# Mutations in an antibody Fv directed at sulfiredoxin

The target was sulfiredoxin from Schizosaccharomyces pombe, an enzyme that repairs overoxidized peroxiredoxins.

Target sequence: MTSIHTGSNNNIVELDMSELIRPIPPVLDMNKVNSMMETMTGKTPPASCGLTSEDLEAGELPPVDVLTFKKSGKPYYFAFGGCHRLRAHDEAGRKKVRCKLVNCSPNTLRLYLGASANKFLDSD

Starting Fv: VH: EVQLVQSGAEVKKPGSSVKVSCKASGYTSIFYIIHWVRQAPGQGLEWIGEIDPFDGSTKYNQKFKDRATLTVDKSTSTAYMELSSLRSEDTAVYYCARSKWTAASTPLEVWGQGTLVTVSS VL: DIQMTQSPSSVSASVGDRVTITCKASQSISHRLAWYQQKPGKSPKLLIYKTDIRASGVPSRFSDSGSGTDFTLTISSLQPEDFATYFCQQFFGKPWTFGGGTKVEIK

Predicted starting complex, target first:
């Protein structure tokens, strides 16, 4: 899912890194990871990393887009993108990460999880 | 509590293949990566590869790439490691183990009991 | 591949001794190092990883330190159940690789 930045959005929260499920294996560019770690320590990232200082306060990375789905009253959080930002947080020892939550339907979850969605949706 | 239960010991002749199974019990979650690690008698640990049960994608240690095949049966929550063209130096205990599928990366948190594979003529 | 050089290969120690095991990576692995304990005939058991995350049930006498290339596992006061082989492992890059092990034996 691609984040759409249309005006002000107040659905940004901090979540524990251990709560974010990453069903898509990351393909990492370690230069991007290192640039993001430099941004988190207050250094301006290189232009090639796809981030701009214009969109960020010092020490911040853009929030990671996270699909949220409640099952039996318990929220679950799925990070389908943001692999470089998540790796940079983990390398920096951060316990929490800024997330933009997007509620999703069972059908949307099936789109992203494929056949594995049924194991998740039918379990308890 | 999660347990990984592996198939029993195997005795094989050189040139044959072995297929070891690893079944998750006590917990049914799609949110982990299955790894395979072996240990020759009196030796250290050697990572063979990993499989993502979500999409079946694999990464292999280059040493084993041409002989090892990792698969998953999602319907039974069972992972398999097949090693072909066996040699005496493949005699080892083969372990499955798992890491978590979260942004907070983890090493090998849960291990199977191990499967002894003996290759002798 | 990232080589993990572990030392010593063995140590003879008495109950109550402080035991130190070192692990050196051939390149920086940040904090992505894990320590395992293995008793004869058993699977490895995760102890500590990322220098401060202790696996469930692991006693506080086990600690680790380091980052980058140089890492240390310390057992502050050796107990009878701690006689085992210990392995370090990097999980920074694939293939994941292990140190050669350190056997801790009763003196």
């Amino acid at each position: 899912m691609t984040s759409i930045h249309t005006g002000s959005n107040n659905n940004i929260v901090e979540l524990d890194m251990s709560e974010l499920i990453r069903p898509i294996p990351p393909v990492l560019d370690m230069n991007k990871v290192n640039s993001m770690m430099e941004t988190m320590t207050g250094k301006t990232p290189p232009a090639s990393c796809g981030l701009t200082s214009e969109d960020l306060e010092a020490g911040e990375l853009p929030p990671v887009d996270v699909l949220t789905f409640k099952k039996s009253g318990k929220p679950y959080y799925f990070a389908f993108g943001g692999c470089h930002r998540l790796r940079a947080h983990d390398e920096a020892g951060r316990k929490k990460v800024r997330c933009k939550l997007v509620n999703c339907s069972p059908n949307t979850l099936r789109l992203y999880l494929g056949a594995s969605a049924n194991k998740f949706l039918d379990s308890d | 509590e999660v347990q990984l239960v592996q198939s029993g010991a195997e005795v094989k002749k050189p040139g044959s293949s072995v297929k070891v199974s690893c079944k998750a019990s006590g917990y049914t979650s799609i949110f982990y990566i299955i790894h395979w690690v072996r240990q020759a008698p009196g030796q250290g640990l050697e990572w063979i590869g990993e499989i993502d049960p979500f999409d079946g994608s694999t990464k292999y240690n280059q040493k084993f790439k041409d002989r090892a095949t990792l698969t998953v049966d999602k319907s039974t929550s069972t992972a398999y490691m097949e090693l072909s063209s066996l040699r005496s130096e493949d005699t080892a205990v083969y372990y499955c183990a798992r890491s978590k599928w979260t942004a907070a990366s983890t090493p090998l948190e849960v291990w199977g009991q191990g499967t002894l594979v003996t290759v002798s003529s | 591949d990232i080589q993990m050089t572990q030392s010593p290969s063995s140590v003879s120690a008495s109950v109550g001794d402080r035991v130190t095991i070192t692990c050196k990576a051939s390149q920086s692995i940040s904090h992505r190092l894990a320590w395992y304990q293995q008793k004869p005939g058993k699977s490895p058991k995760l102890l500590i990883y990322k220098t401060d995350i202790r696996a469930s049930g692991v006693p506080s006498r086990f600690s680790d330190s380091g980052s980058g290339t140089d890492f240390t596992l310390t057992i502050s006061s050796l107990q009878p159940e701690d006689f085992a082989t210990y392995f370090c492992q990097q999980f920074f890059g694939k293939p994941w690789t292990f140190g050669g092990g350190t056997k801790v034996e009763i003196k």

The site comprised a stretch from M17 to P25, a largely charged helix from L86 to E91, and a hydrophobic patch around F78, L113 and F120. Binder residues are prefixed VH or VL, target residues have no prefix, and numbering is sequential along each chain. All structures and outcomes here were computed, not measured in a laboratory.

## VH F31W

VH F31, in CDR-H1, nestled against I21, F78 and F120. The tryptophan variant was a poorer predicted binder than the starting Fv. It could not be placed reliably, perhaps because the larger ring did not fit this patch.

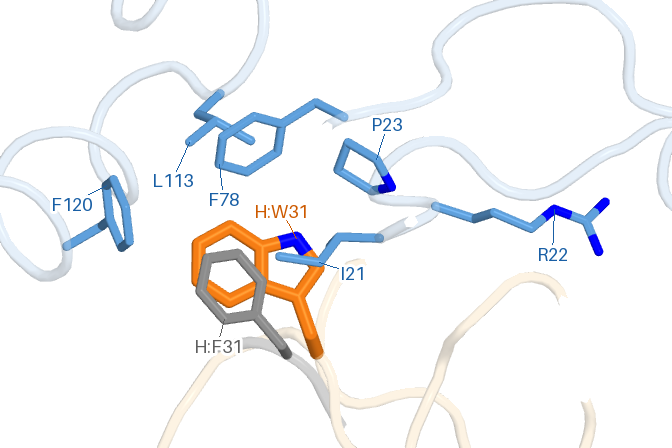
VH F31W near I21, F78 and F120, with the old side chain gray, the new one orange and target residues blue. Here and below, any dashes link polar atoms that lie close in one sampled model; the text goes by what most predictions agree on, which may be fewer bonds.

## VH A103F

Phenylalanine replaced VH A103, a CDR-H3 residue that touched M17, L20, R22 and L86 and formed a backbone hydrogen bond with L20. The variant probably underperformed in silico. Its pose was uncertain, and the ring may have crowded a confined space.

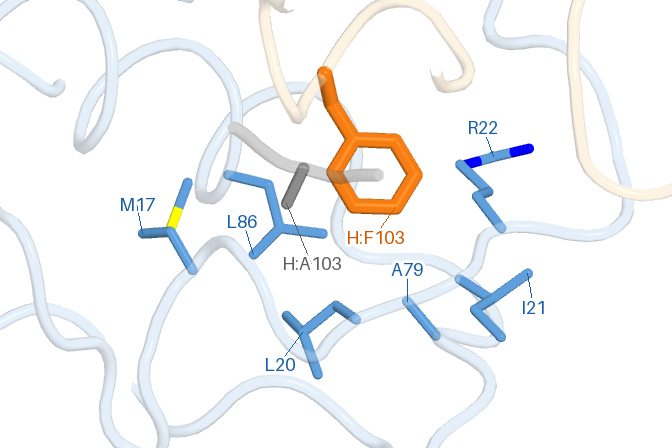
VH A103F among M17, L20, R22 and L86.

## VH W101E and VL R32N

VH W101 lay against R22, P23 and P25, while VL R32 formed salt bridges with D90 and E91. Changing them to glutamate and asparagine was predicted to impair binding. No dependable pose emerged. Lost nonpolar contact with the prolines may have contributed, but neither mutation was isolated.

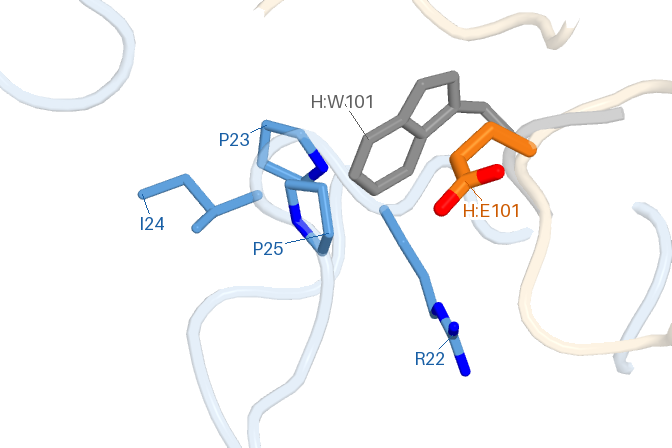
VH W101E beside R22, P23 and P25.

## VL I53D

VL I53, in CDR-L2, only grazed K95. Aspartate left predicted binding about the same and was not retained. It made no lasting target contact, suggesting a peripheral position.

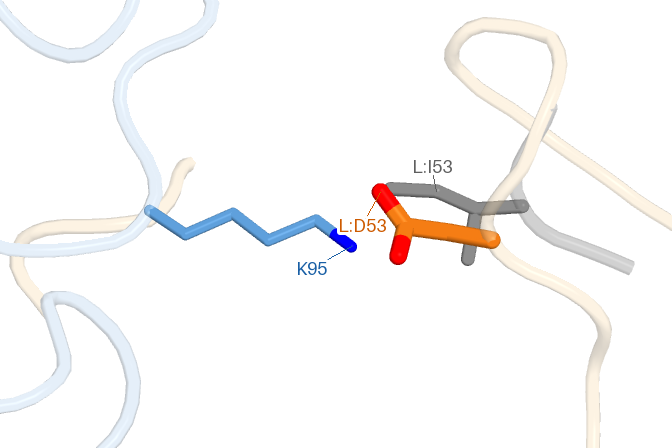
VL I53D near K95.

## VH A103K

Lysine replaced the VH A103 methyl group that sat among M17, L20, R22 and L86. This was expected to reduce affinity. The complex was not modelled with confidence, and a long cation seemed ill suited to a tight space beside R22.

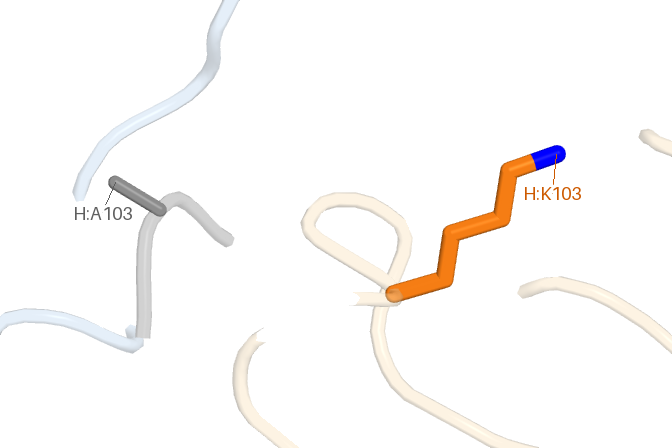
VH A103K, with the old binder overlaid on the new pose and no target residue close enough to draw.

## VH A104Y

VH A104 touched M17 and S18 and bonded to the M17 backbone. With tyrosine there, the Fv underperformed in silico. There was no reliable pose to explain why.

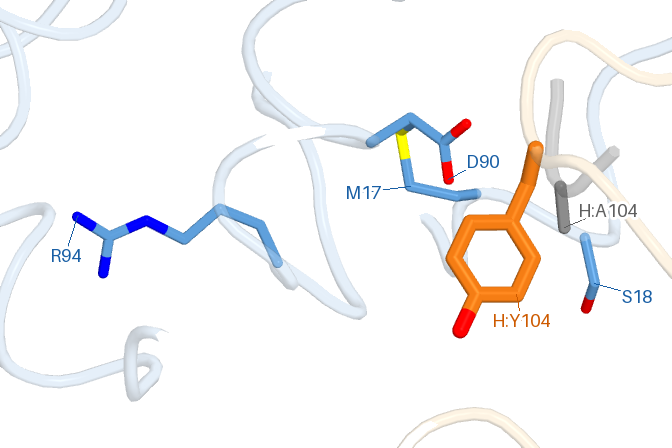
VH A104Y near M17, S18 and D90.

## VH D55Y

VH D55, in CDR-H2, had no consistent target contact. Tyrosine was predicted to improve binding, and this variant became the current lead. The ring rested on P23, probably adding the favorable packing that aromatics often make with proline.

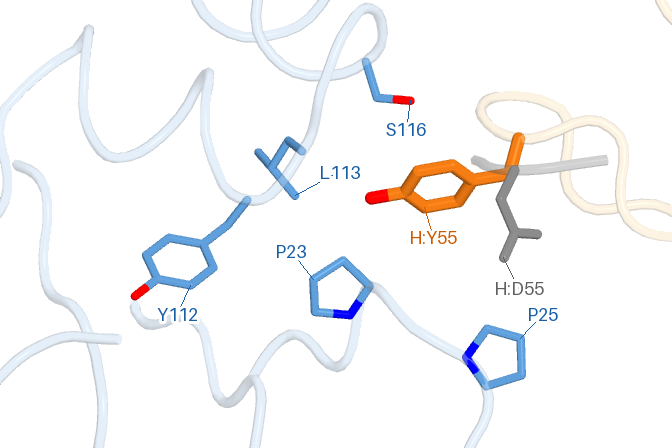
VH D55Y near P23, Y112 and L113.

## VH F54L and VL R32F

VH F54 touched S116, while VL R32, in CDR-L1, paired with D90 and E91 but lay near the like-charged R87. Leucine and phenylalanine together gave a far better predicted binder, which became the current lead.

VH L54 touched S116 and hydrogen-bonded to it through its backbone. VL F32 lay across R87, D90 and E91, while the bond from VL S30 to E91 and a salt bridge from VL D52 to K95 disappeared. Trading charge repulsion for aromatic packing may have helped, although the gain could not be assigned to either mutation.

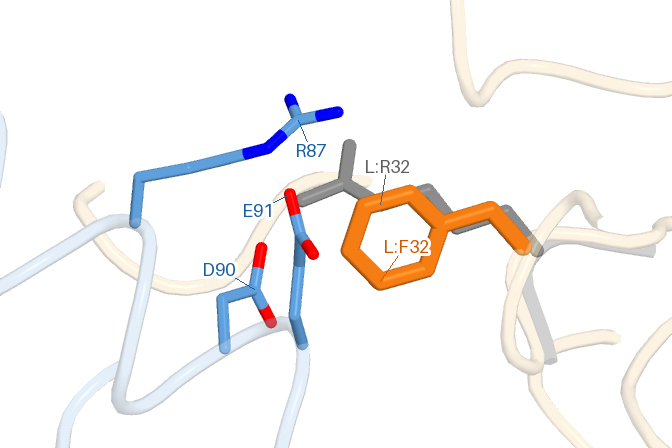
VL R32F against R87, D90 and E91.

## VH W101I and VH A104Y

In the current lead, VH W101 spanned R22 to P25, and VH A104 touched M17 and S18. The isoleucine and tyrosine variant performed comparably in silico and was set aside. VH I101 contacted I21, R22 and P23, while VH Y104 also reached K95, and both kept their backbone pairing. Tyrosine could evidently fit in this background, although opposing effects may have cancelled.

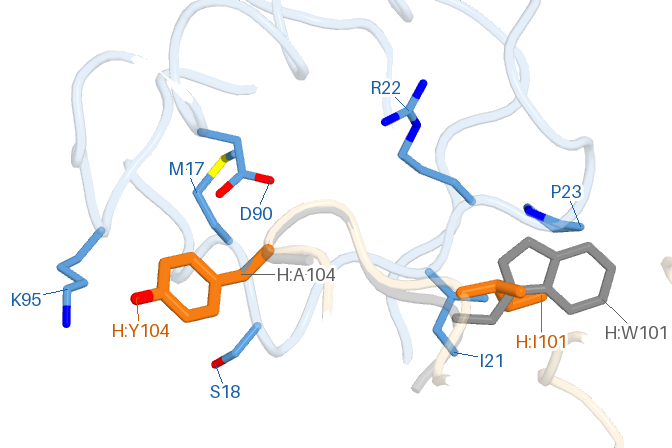
VH W101I and VH A104Y with M17, S18, R22, P23 and K95.

## VL F92R

VL F92, in CDR-L3, rested on E91, with its backbone bonded to R87. Arginine left expected affinity essentially unchanged and was not kept. It formed a salt bridge with E91, a gain possibly offset by repulsion from R87.

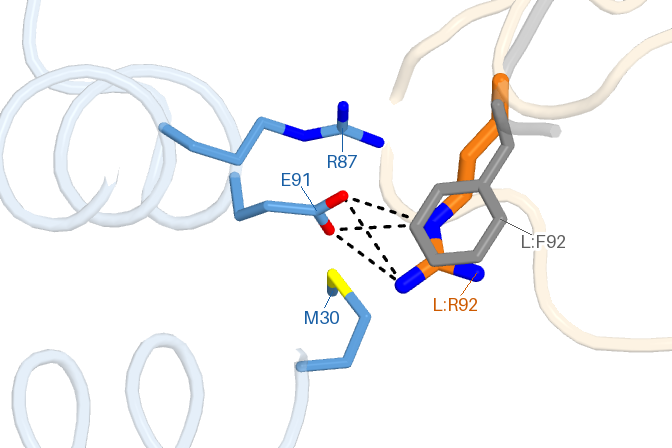
VL F92R near M30, R87 and E91.

## VH W101E and VH T102L

Glutamate replaced VH W101, which covered R22 to P25, and leucine replaced VH T102, which touched S18 and L20. The pair was predicted to impair binding severely and yielded no trustworthy pose. Both variants carrying VH E101 thus fared poorly, suggesting, without proving, that an acid did not suit this proline-rich loop.

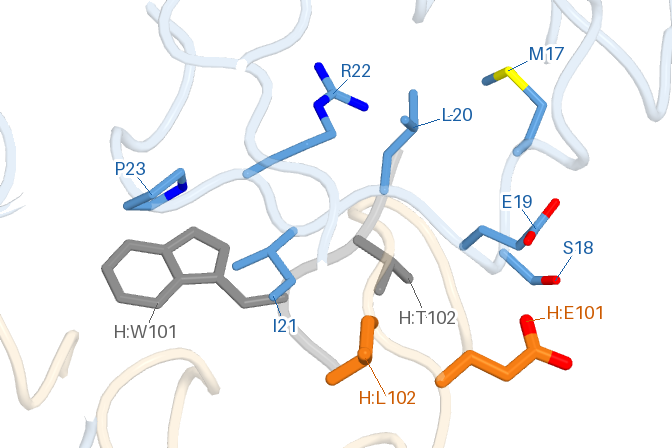
VH W101E and VH T102L alongside S18, L20, R22 and P23.

## VH A104H and VH S105K

VH A104 sat against M17 and S18, and VH S105 bonded to D90 through both backbone and hydroxyl. Substituting histidine and lysine produced a poorer predicted binder. VH H104 preserved the alanine's contacts, but VH K105 kept only the backbone bond. Loss of the hydroxyl was a plausible cause, though not separately tested.

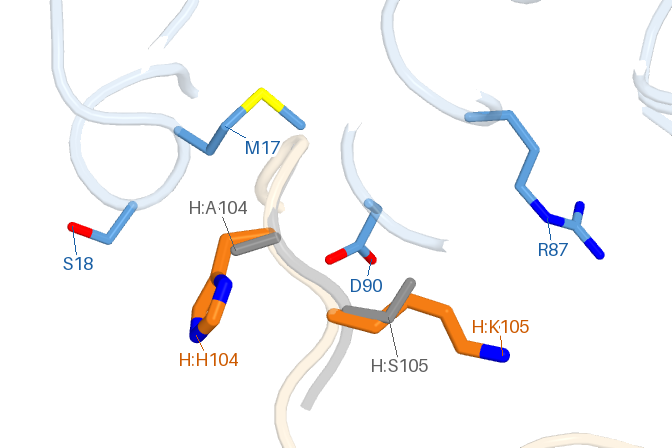
VH A104H and VH S105K with M17, S18, R87 and D90.

## VH A104G

Glycine removed the VH A104 methyl group that met M17 and S18. The mutation was expected to reduce affinity. The backbone bond to M17 survived but the packing did not, and glycine may also have loosened the loop.

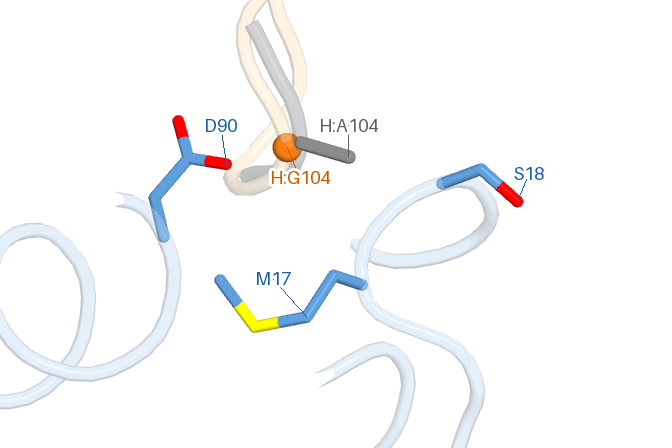
VH A104G beside M17 and S18.

## VH D52W

VH D52, in CDR-H2, made only glancing contact with P25. The tryptophan variant roughly matched the current lead in silico and was not adopted. Its ring covered P23 through P26, but VH Y55 lost contact with P23 and I24, so one aromatic may simply have taken over from another.

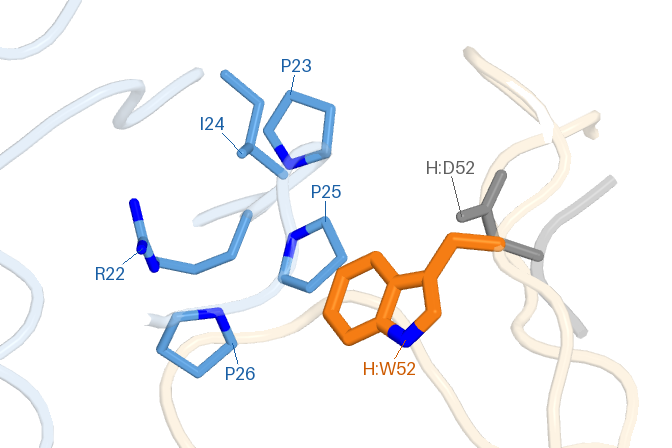
VH D52W along P23, I24, P25 and P26.

## VH W101M

VH W101 lay along R22 to P25 and made two hydrogen bonds to the R22 backbone. The methionine variant outperformed the current lead in silico and replaced it. VH M101 retained just the backbone pairing with R22 and packing against P23. These reduced contacts did not explain the gain, though a flexible nonpolar chain may have fitted more easily.

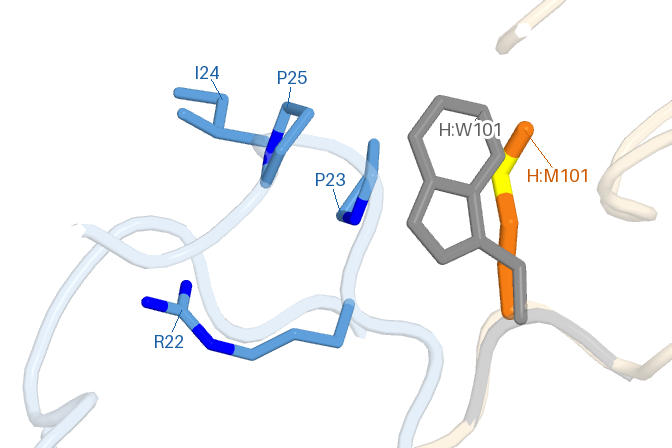
VH W101M beside R22, P23 and P25.

## VH T102Y and VL F32Y

Tyrosines replaced VH T102, which touched S18, and VL F32, which covered R87, D90 and E91. The combination was predicted to impair binding. Yet VH Y102 added contact with I21, and VL Y32 hydrogen-bonded to all three helix residues. The cost of burying hydroxyls, or lost bonds such as VH S77 to K119, may have outweighed these additions. Neither mutation was tested alone.

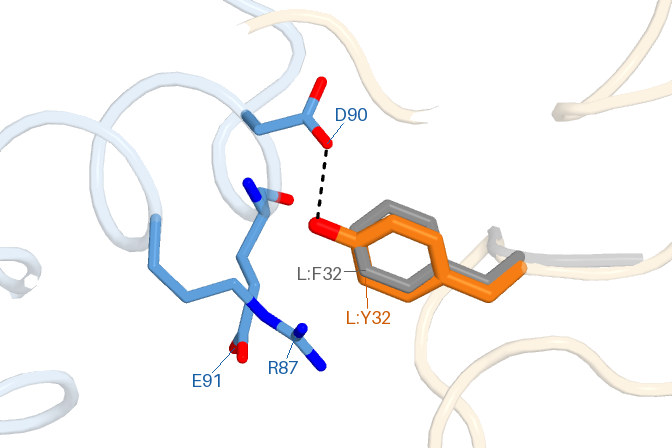
VL F32Y against R87, D90 and E91.

## VH A103Q

VH A103 now paired with the backbones of M17 and L20 and touched both residues and L86. Glutamine gave a far poorer predicted binder. It kept those contacts and added a hydrogen bond to R22, but VH F31 lost L113 and VH K74 lost its bond to K119. Accommodating the longer chain may have shifted the Fv.

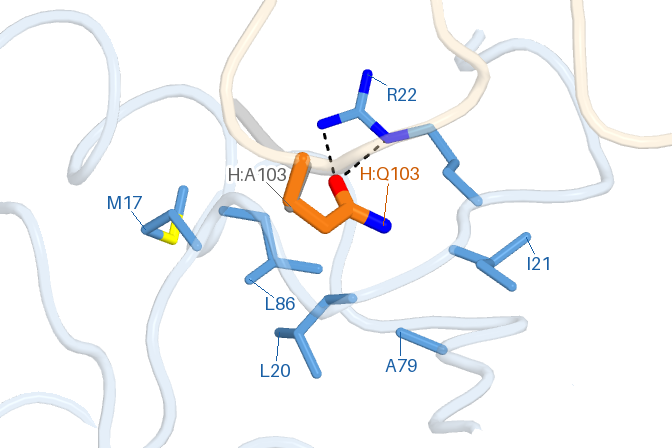
VH A103Q among M17, L20, R22 and L86.

## VH A103R and VL F92Y

Arginine replaced VH A103, next to M17, L20 and L86, and tyrosine replaced VL F92, next to R87 and E91. Together they were expected to reduce affinity sharply. VH R103 reached the backbones of A79 and G81 but lost M17, whereas VL Y92 preserved the existing contacts. Given the other substitutions at VH A103, arginine's bulk was the likelier cause.

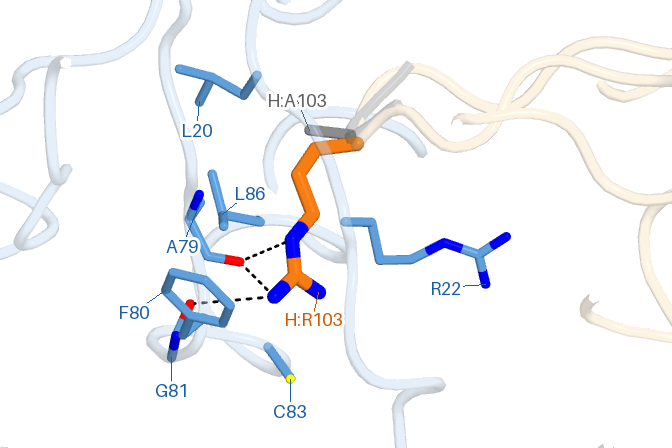
VH A103R near R22, A79, G81 and L86.

## The final Fv and the target's preferences

The best design combined VH F54L, VH D55Y, VH W101M and VL R32F. It was a far better predicted binder than the starting Fv, with a confidently modelled interface.

Final Fv: VH: EVQLVQSGAEVKKPGSSVKVSCKASGYTSIFYIIHWVRQAPGQGLEWIGEIDPLYGSTKYNQKFKDRATLTVDKSTSTAYMELSSLRSEDTAVYYCARSKMTAASTPLEVWGQGTLVTVSS VL: DIQMTQSPSSVSASVGDRVTITCKASQSISHFLAWYQQKPGKSPKLLIYKTDIRASGVPSRFSDSGSGTDFTLTISSLQPEDFATYFCQQFFGKPWTFGGGTKVEIK

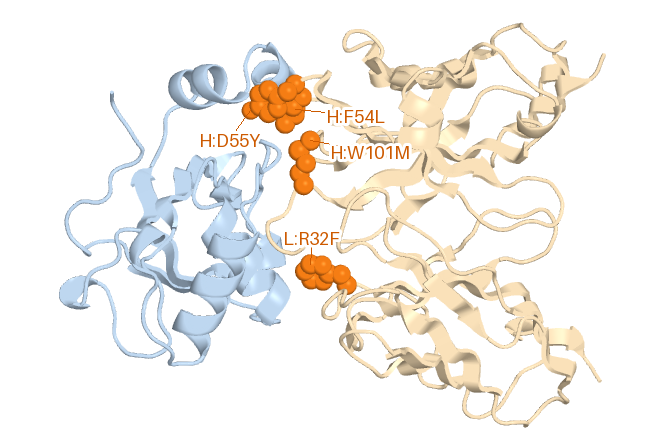
The final complex, with sulfiredoxin pale blue, the Fv pale orange and side chains that differ from the start as orange spheres.

The predictions favored a CDR-H3 that paired with the backbones of M17, L20 and R22. Alanine was preferred at VH 103 over every larger residue tried, and at VH 104 over glycine, with tyrosine tolerated there in only one combination. VH 101 suited a nonpolar side chain, especially methionine, and VH S105 supplied a hydroxyl to D90.

Around this loop, the preferred design placed VH F31 on I21, F78, L113 and F120, and VH L54 and VH Y55 on P23, with the tyrosine also bonding to the Y112 backbone. On the charged helix it used phenylalanine at VL 32, beside a salt bridge from VL K50 to D90.

The predictions argued against bulk at VH 103, tryptophan at VH 31 and, from paired mutations only, glutamate at VH 101 and lysine at VH 105. Extra hydrogen bonds or packing did not reliably improve predicted binding, so fit appeared to matter more than added contact.